User: How does a binder hold a surface where greasy helix faces lie among charged side chains, next to a strand offering backbone hydrogen bonds? The target is a flowering-plant serine/threonine-protein phosphatase, and the binder is a 65-residue minibinder.

Target: DYLFLGDYVDRGQHSLETMSLLLALKVEYPQNVHLIRGNHEAADINALFGFRIECIERMGERDGIWTWHRMNRLFNWLPLAALIEKKIICMHGGIGRSINHVEQIENLQRPITMEAGSVVLMDLLWV

Starting binder: MTYAELRAEVRRKARKLVREGLPEIARDIEQGRGRIRALGTDAERYQREVDEFGSFLIDWLERQR

Folding the sequences together gives this model.
Amino acid sequence: DYLFLGDYVDRGQHSLETMSLLLALKVEYPQNVHLIRGNHEAADINALFGFRIECIERMGERDGIWTWHRMNRLFNWLPLAALIEKKIICMHGGIGRSINHVEQIENLQRPITMEAGSVVLMDLLWV
Amino acid sequence: MTYAELRAEVRRKARKLVREGLPEIARDIEQGRGRIRALGTDAERYQREVDEFGSFLIDWLERQR
């Protein structure tokens, strides 16, 4: 299995290629490839830090804006954490005071935007 | 096109791309490793989003080559 820990976009000028390859892996190996949501997999963050501009410059305004929206729709479904061998929990940010049980992560309502964010979501993505 | 037909087509495209571009990762996964469980998602809805948008992005990536 492969586990990827987030921040796939805004890491240089090739966020589109990065996501295309990661999604190809996820399409081919859905049970063995795991993408965890990072804090840059949110629309207002990646609009600010370069991904939206990359989409527009490389694909044109109409197609680029569509791709940016569509990508962020996907990001709202990304898993927030992973459990290895039922023993080890992995997340992009950290465990804060708001998280005491794995069920708190499993019970978050989906899809998740940053506007709907809870303290649990903020801890997982930023702490 | 039905979702089942989309899924089959996008998987053929992804398989080719992965095996040509990422052969060591493909080999490692196919040999089997430990178990990971994703938390905080709806697996069916998530996979549908991956398949639908992935089909577009794989086609886009092939055009950049």
């Amino acid at each position: 299995d492969y586990l990827f820990l987030g921040d796939y976009v805004d890491r240089g000028q090739h966020s589109l290629e990065t996501m295309s390859l990661l999604l190809a892996l996820k399409v081919e190996y859905p049970q063995n490839v795991h993408l965890i949501r990072g804090n840059h997999e949110a629309a207002d963050i990646n609009a600010l830090f370069g991904f939206r501009i990359e989409c527009i410059e490389r694909m044109g305004e109409r197609d680029g804006i569509w791709t940016w929206h569509r990508m962020n729709r996907l990001f709202n479904w990304l898993p927030l954490a992973a459990l290895i061998e039922k023993k080890i929990i992995c997340m992009h940010g950290g465990i804060g005071r708001s998280i005491n049980h794995v069920e708190q992560i499993e019970n978050l309502q989906r899809p998740i935007t940053m506007e709907a964010g809870s303290v649990v979501l903020m801890d997982l993505l930023w702490v | 096109m039905t979702y089942a037909e989309l899924r089959a087509e996008v998987r053929r495209k992804a398989r080719k791309l992965v095996r040509e571009g990422l052969p060591e990762i493909a080999r490692d996964i196919e040999q089997g490793r430990g178990r990971i469980r994703a938390l905080g998602t709806d697996a069916e809805r998530y996979q549908r989003e991956v398949d639908e948008f992935g089909s577009f992005l794989i086609d886009w990536l092939e055009r950049q080559r």

Advisor: It lays three helices against the target, pairs a short strand with the target's, and adds salt bridges. The structures and binding effects here, however plausible, are computed rather than measured. Each design mutates the parent sequence, the best so far, and only an improvement replaces that parent.

User: In binder helix 3, E52 forms a salt bridge with target R70, and L61 rests against target E17, S20 and L21. Is the E52D, L61D variant predicted to bind more strongly?

Advisor: No, it appears to bind far more weakly. D52 keeps the bridge, while D61 hydrogen-bonds to S20 but leaves E17 and L21. Replacing a hydrophobe with a carboxylate near acidic E17 may be costly, though neither mutation is isolated.

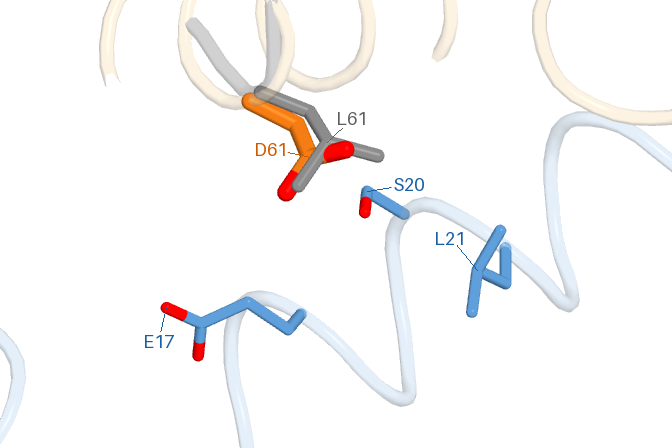
L61D beside target E17, S20 and L21, with the old side chain gray, the new one orange and target residues blue. These views use one predicted model apiece and draw its polar contacts as dashes; only those that persist from model to model count as bonds in the text.

User: Binder I29, in helix 2, touches target Y2, Y29 and N32, while Y46, in helix 3, sits among target K26, L74, W77, L78 and P79. Are I29H and Y46F likely to make the binder stickier?

Advisor: No, likely less sticky. F46 keeps its neighbours, but H29 retains only Y29. Poorer packing by the polar histidine is a plausible cause, although the missing tyrosine hydroxyl could also matter.

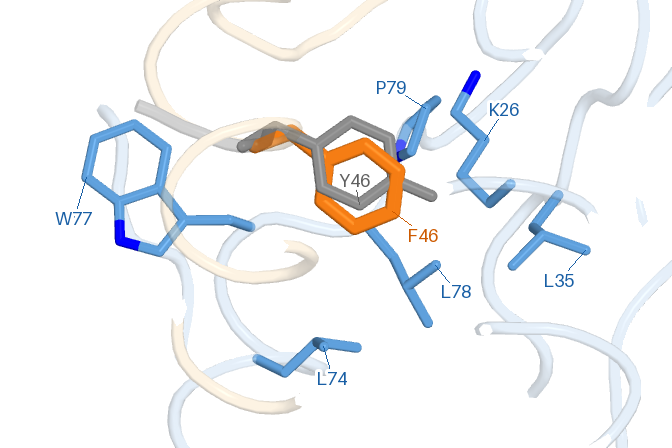
Y46F among target K26, L74, W77, L78 and P79.

User: Binder F56, in helix 3, meets target M59 and W66. Does F56L, together with I29V, do anything to binding at all?

Advisor: Not really, the prediction is neutral. V29 keeps all of isoleucine's partners, and L56 holds W66 without M59. Smaller hydrophobes seem adequate at both positions.

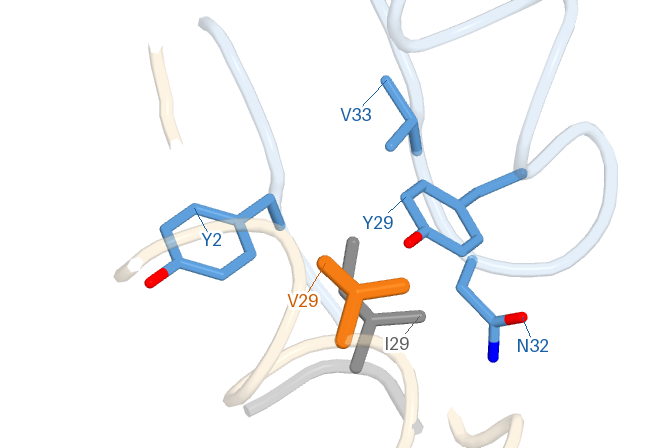
I29V beside target Y2, Y29 and N32.

User: Binder R45, in helix 3, leans on target W77. How would you characterise the impact of R45K plus F56H on the bound state?

Advisor: The modelled bound state is essentially unaltered. K45 still meets W77, presumably through its similar aliphatic stem, and the H56 ring stays against target W66.

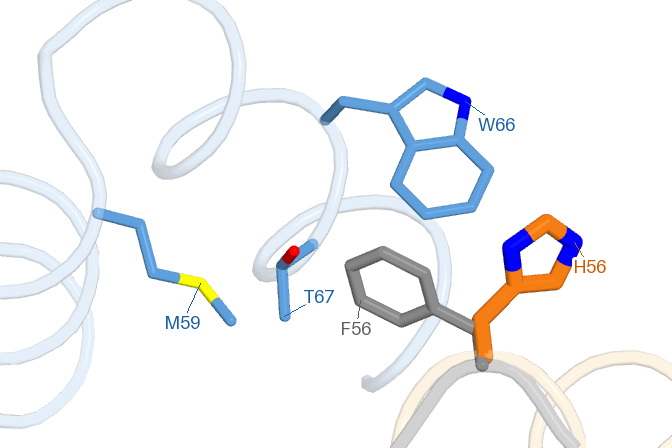
F56H near target M59, W66 and T67.

User: Binder loop residue L22 touches target L25. Is L22N harmful or helpful alongside Y46E, which replaces the ring beside target W77 and P79?

Advisor: Very harmful, apparently. The binder has no reliable predicted placement, so its new contacts are unknown. Both mutations remove nonpolar surface, and a charge in the tyrosine's largely hydrophobic niche may be especially costly.

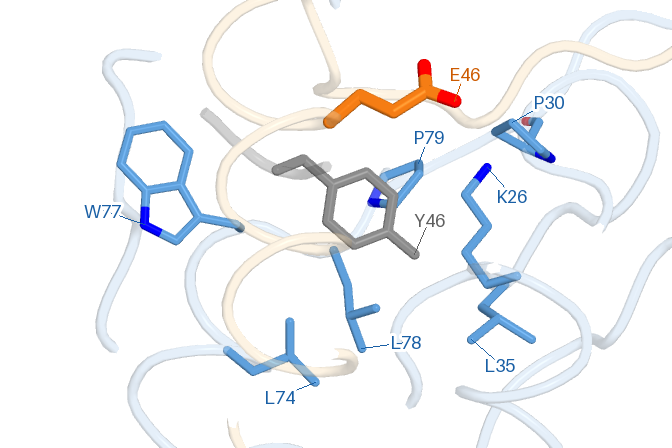
Y46E, laid onto the parent's pose, among target K26, L74, W77 and P79.

User: Is L22I alone, at that same contact with target L25, likely to be harmful to binding?

Advisor: No, likely neutral. I22 still reaches L25, suggesting that this spot accepts either branching pattern.

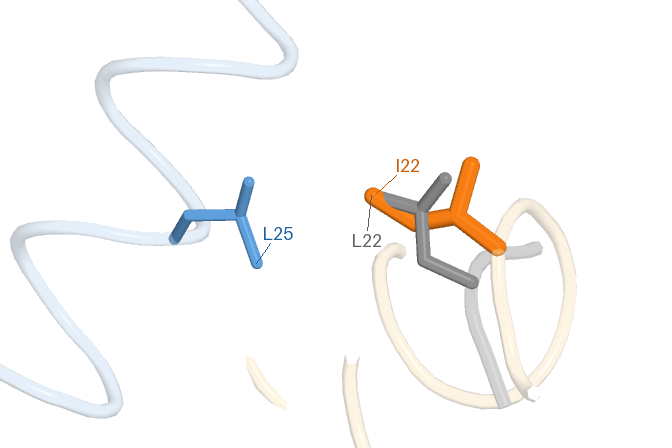
L22I beside target L25.

User: Binder D28, in helix 2, touches and hydrogen-bonds to target Y2. With L61 also changing, is the D28K, L61F variant predicted to bind more strongly?

Advisor: Yes, it appears to bind more strongly, and both mutations enter the parent sequence. K28 lies against Y2 without the hydrogen bond, and F61 keeps target E17, S20 and L21. The larger ring may cover that patch better, but its contribution cannot be separated from lysine's.

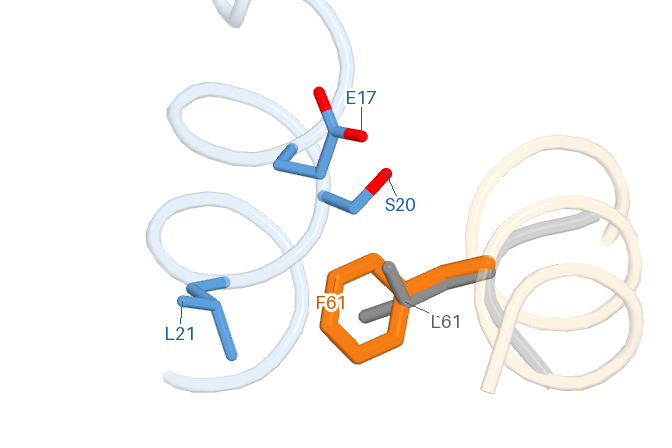
L61F against target E17, S20 and L21.

User: Binder R7, in helix 1, now only grazes target V27 and P30, while I29 retains its partners. Are R7A and I29M likely to make the binder stickier?

Advisor: No, likely much less sticky. A7 has no lasting contact. M29 adds target V33, but binder A26 and E30 lose target Y29, including a hydrogen bond. The longer methionine may displace helix 2, though losing arginine could contribute.

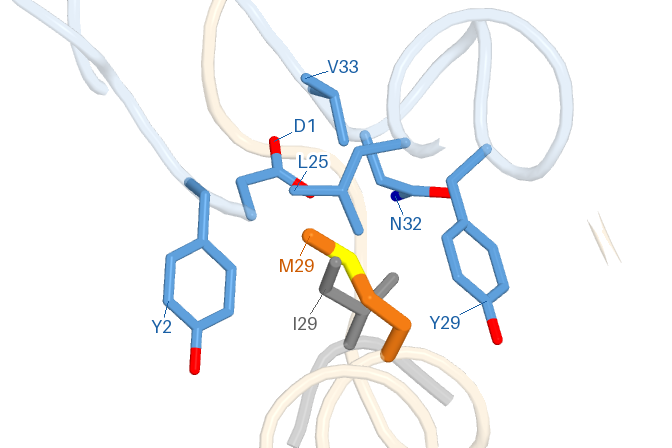
I29M among target Y2, Y29, N32 and V33.

User: On the binder's strand, I36 touches target D1 and H34, its backbone hydrogen-bonding to D1, and A38 touches target P79. Do I36W and A38L do anything to binding?

Advisor: Yes, they are predicted to weaken it. W36 adds target L3, A82 and I84, and L38 adds H34. These extra contacts do not explain the loss, though bulk might strain the strand pairing.

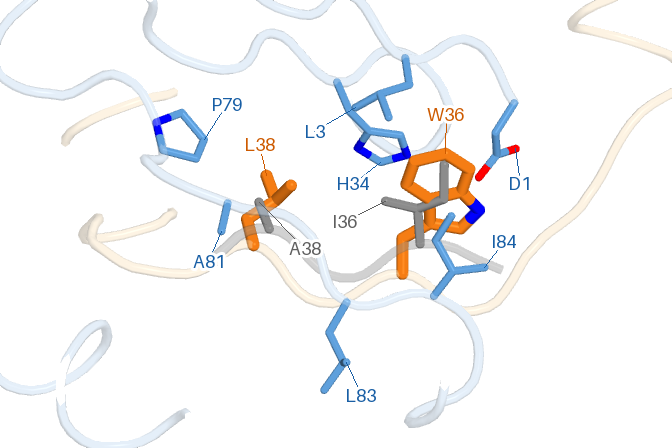
I36W and A38L near target D1, L3, H34, P79 and I84.

User: How does F56Y alone, beside target M59 and W66, affect the bound state?

Advisor: Its computed stability is about the same. Y56 keeps both partners and hydrogen-bonds to target T67, perhaps just repaying the cost of taking its hydroxyl out of water.

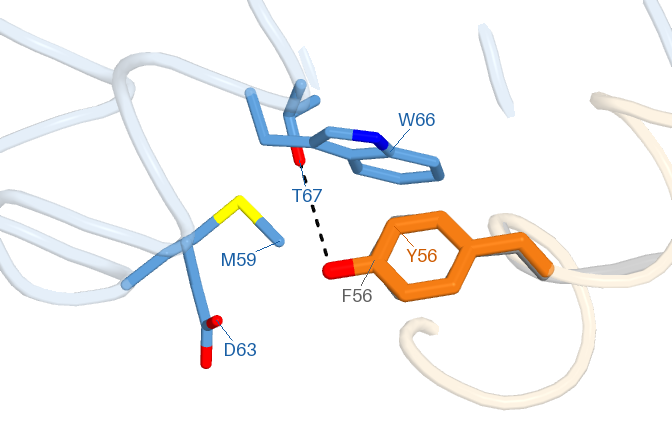
F56Y near target M59, W66 and T67.

User: Binder G34, in the loop before the strand, brushes target D1 and N32. Is G34R harmful or helpful?

Advisor: Helpful, the predictions suggest, so G34R joins D28K and L61F in the parent sequence. R34 lies against target Q31 and hydrogen-bonds to it. The long polar side chain probably helps by reaching a partner that glycine cannot.

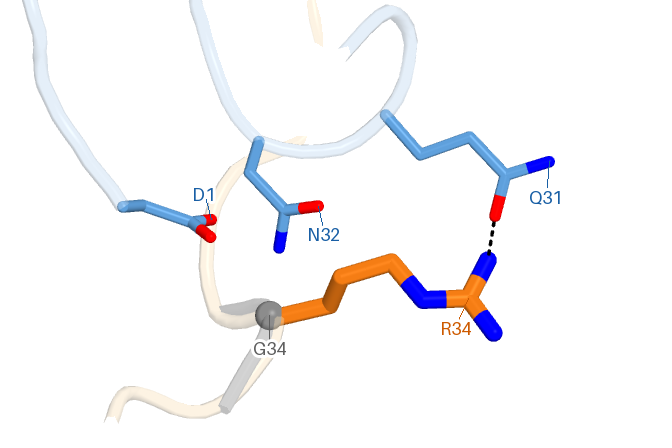
G34R near target D1, Q31 and N32.

User: Binder A43, at the start of helix 3, makes no consistent target contact. Is A43P likely to be harmful?

Advisor: No, likely neutral. P43 also stays clear of the target, and a helix's first turn often tolerates proline. Binder R34 loses its hydrogen bond to target Q31, so that bond alone may not explain arginine's benefit.

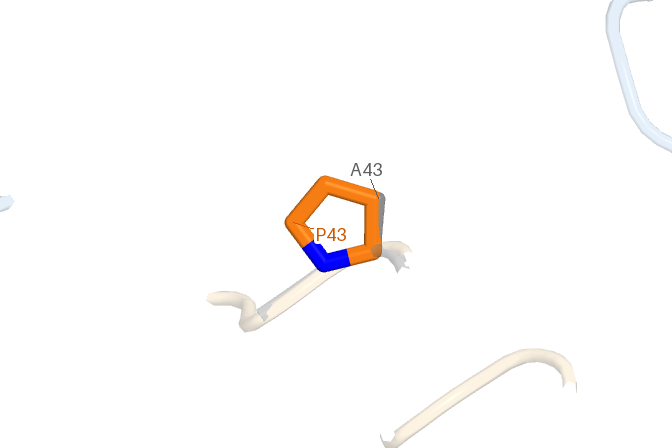
A43P, with no target residue close enough to draw.

User: Binder loop residue R33 only skims target D1. Is the R33Q variant predicted to bind more strongly?

Advisor: No, it appears comparable. Q33 is just as marginal a neighbour of D1, so the positive charge probably contributes little.

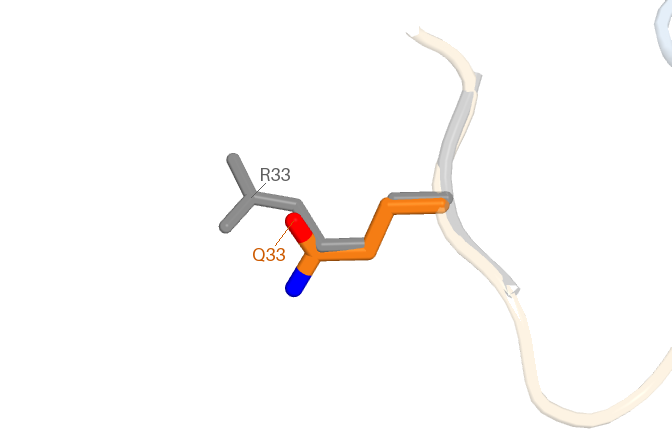
R33Q, shown without target residues.

User: Binder strand residue L39 pairs its backbone with target L80 and A81 and nestles against A81, L83, V102 and E106. Binder G54, in helix 3, grazes target L23. How would you characterise the impact of L39H plus G54V?

Advisor: The modelled bound state is strongly destabilised. H39 shifts toward target I105 and R110, losing the L80 backbone bond and the L83 and V102 packing. V54 meets target L23 and V27, while binder F53 loses L23. Histidine may suit the hydrophobic pocket poorly, and valine may crowd helix 3.

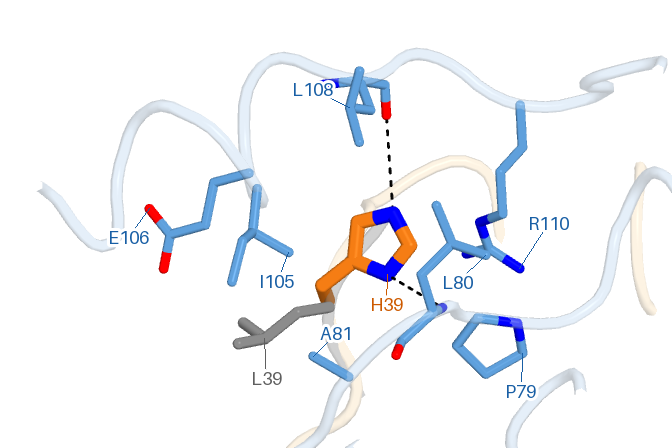
L39H near target L80, A81, I105, E106 and R110.

User: Binder V18, in helix 1, contacts target A24 and L25, and E52 still bridges to target R70. Are V18P and E52Y harmful or helpful?

Advisor: Very harmful, by prediction. P18 merely grazes target L21, Y52 cannot form the salt bridge, and binder R7 and R11 lose hydrogen bonds to the target backbone. Proline probably distorts helix 1, and the lost charge pair may add to the damage.

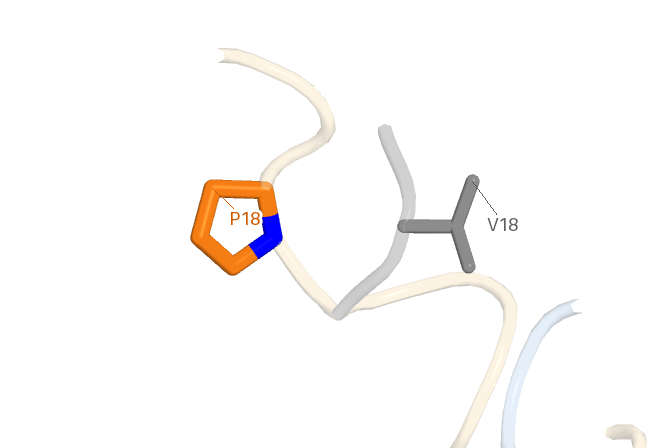
V18P, with the old binder laid onto the new pose and no target residue close enough to draw.

User: Binder L57, in helix 3, rests on target M19 and S20. Is L57H, combined with G54V, likely to be harmful to binding?

Advisor: Yes, likely very harmful. H57 abandons those partners to hydrogen-bond with target T67, and V54 again meets L23 and V27. Lost leucine packing could be responsible, but so could crowding by valine, which both G54V designs share.

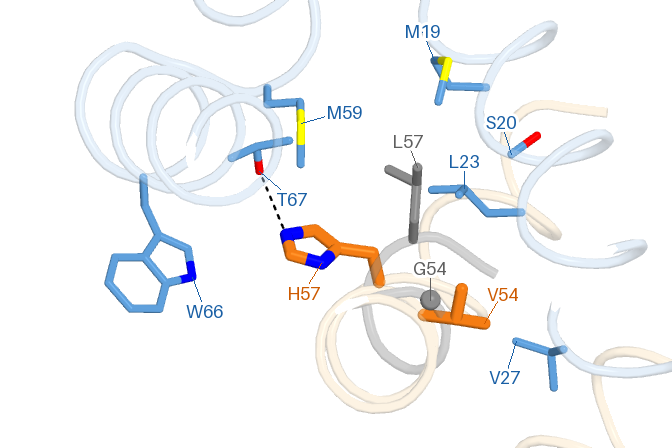
L57H and G54V near target M19, S20, L23, V27 and T67.

User: Binder R19, in helix 1, hardly reaches target E28 and Y29. Is the R19F variant predicted to bind more strongly?

Advisor: No, it appears comparable. F19 remains at the fringe of both residues, probably too distant for useful ring packing.

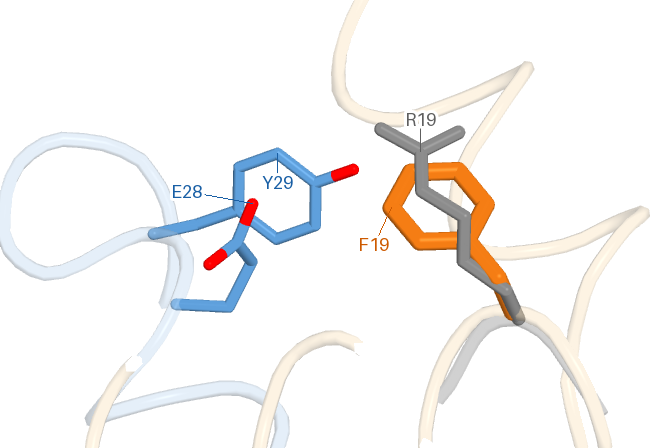
R19F near target E28 and Y29.

User: Binder A14, in helix 1, fits against target A24 and V27, and F56 now contacts target M59, W66 and T67. Are A14S and F56S likely to make the binder stickier?

Advisor: No, likely far less sticky. S14 keeps its neighbours, S56 retains only W66, and binder R11 loses its salt bridge to target E28. Serine may cover W66 less well than leucine or histidine does, or a hydroxyl at 14 may sit badly among nonpolar groups.

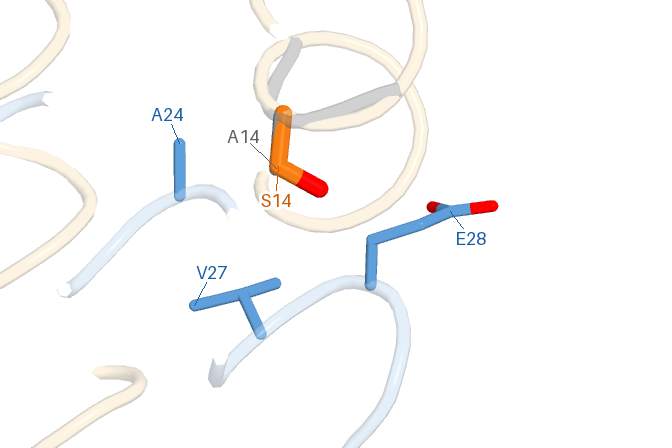
A14S beside target A24, V27 and E28.

User: Which design is best overall, and what does this target want?

Advisor: The design carrying D28K, G34R and L61F is predicted to bind far better than the start, with a confidently modelled interface.

Final binder: MTYAELRAEVRRKARKLVREGLPEIARKIEQGRRRIRALGTDAERYQREVDEFGSFLIDWFERQR

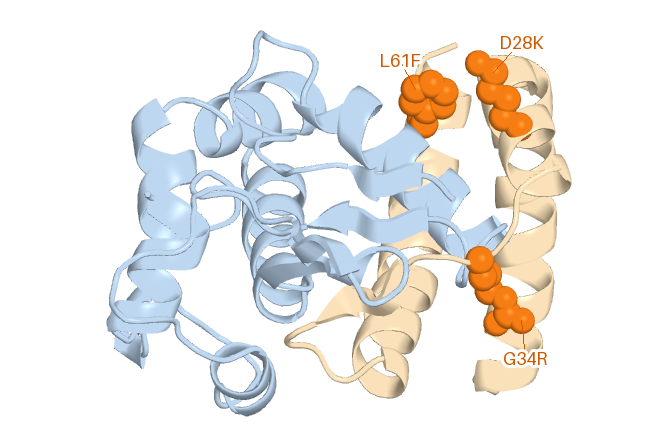
The final complex, with the target pale blue, the binder pale orange and the D28K, G34R and L61F side chains as orange spheres.

The predictions favor a broad hydrophobic face with polar edges. In binder helix 3, that means aromatic Y46 beside target W77 and P79, followed by F53, L57, W60 and F61 along the target's helices. Position 56 accepts leucine or several kinds of ring. The binder also appears best served by L39 anchoring the paired strand, isoleucine or valine at 29 against target Y2 and Y29, and compact, nonpolar A14 and V18 by target A24. At the edges, the predictions favor R34 reaching target Q31 and K28 in combination with F61, with salt bridges to target E28 and R70 retained.

They disfavor charged or small polar replacements at the hydrophobic contacts, histidine at 29, 39 or 57, methionine at 29, proline within helix 1, and added bulk at 36, 38 or 54. Each of these warnings comes from paired mutations, so individual blame remains uncertain.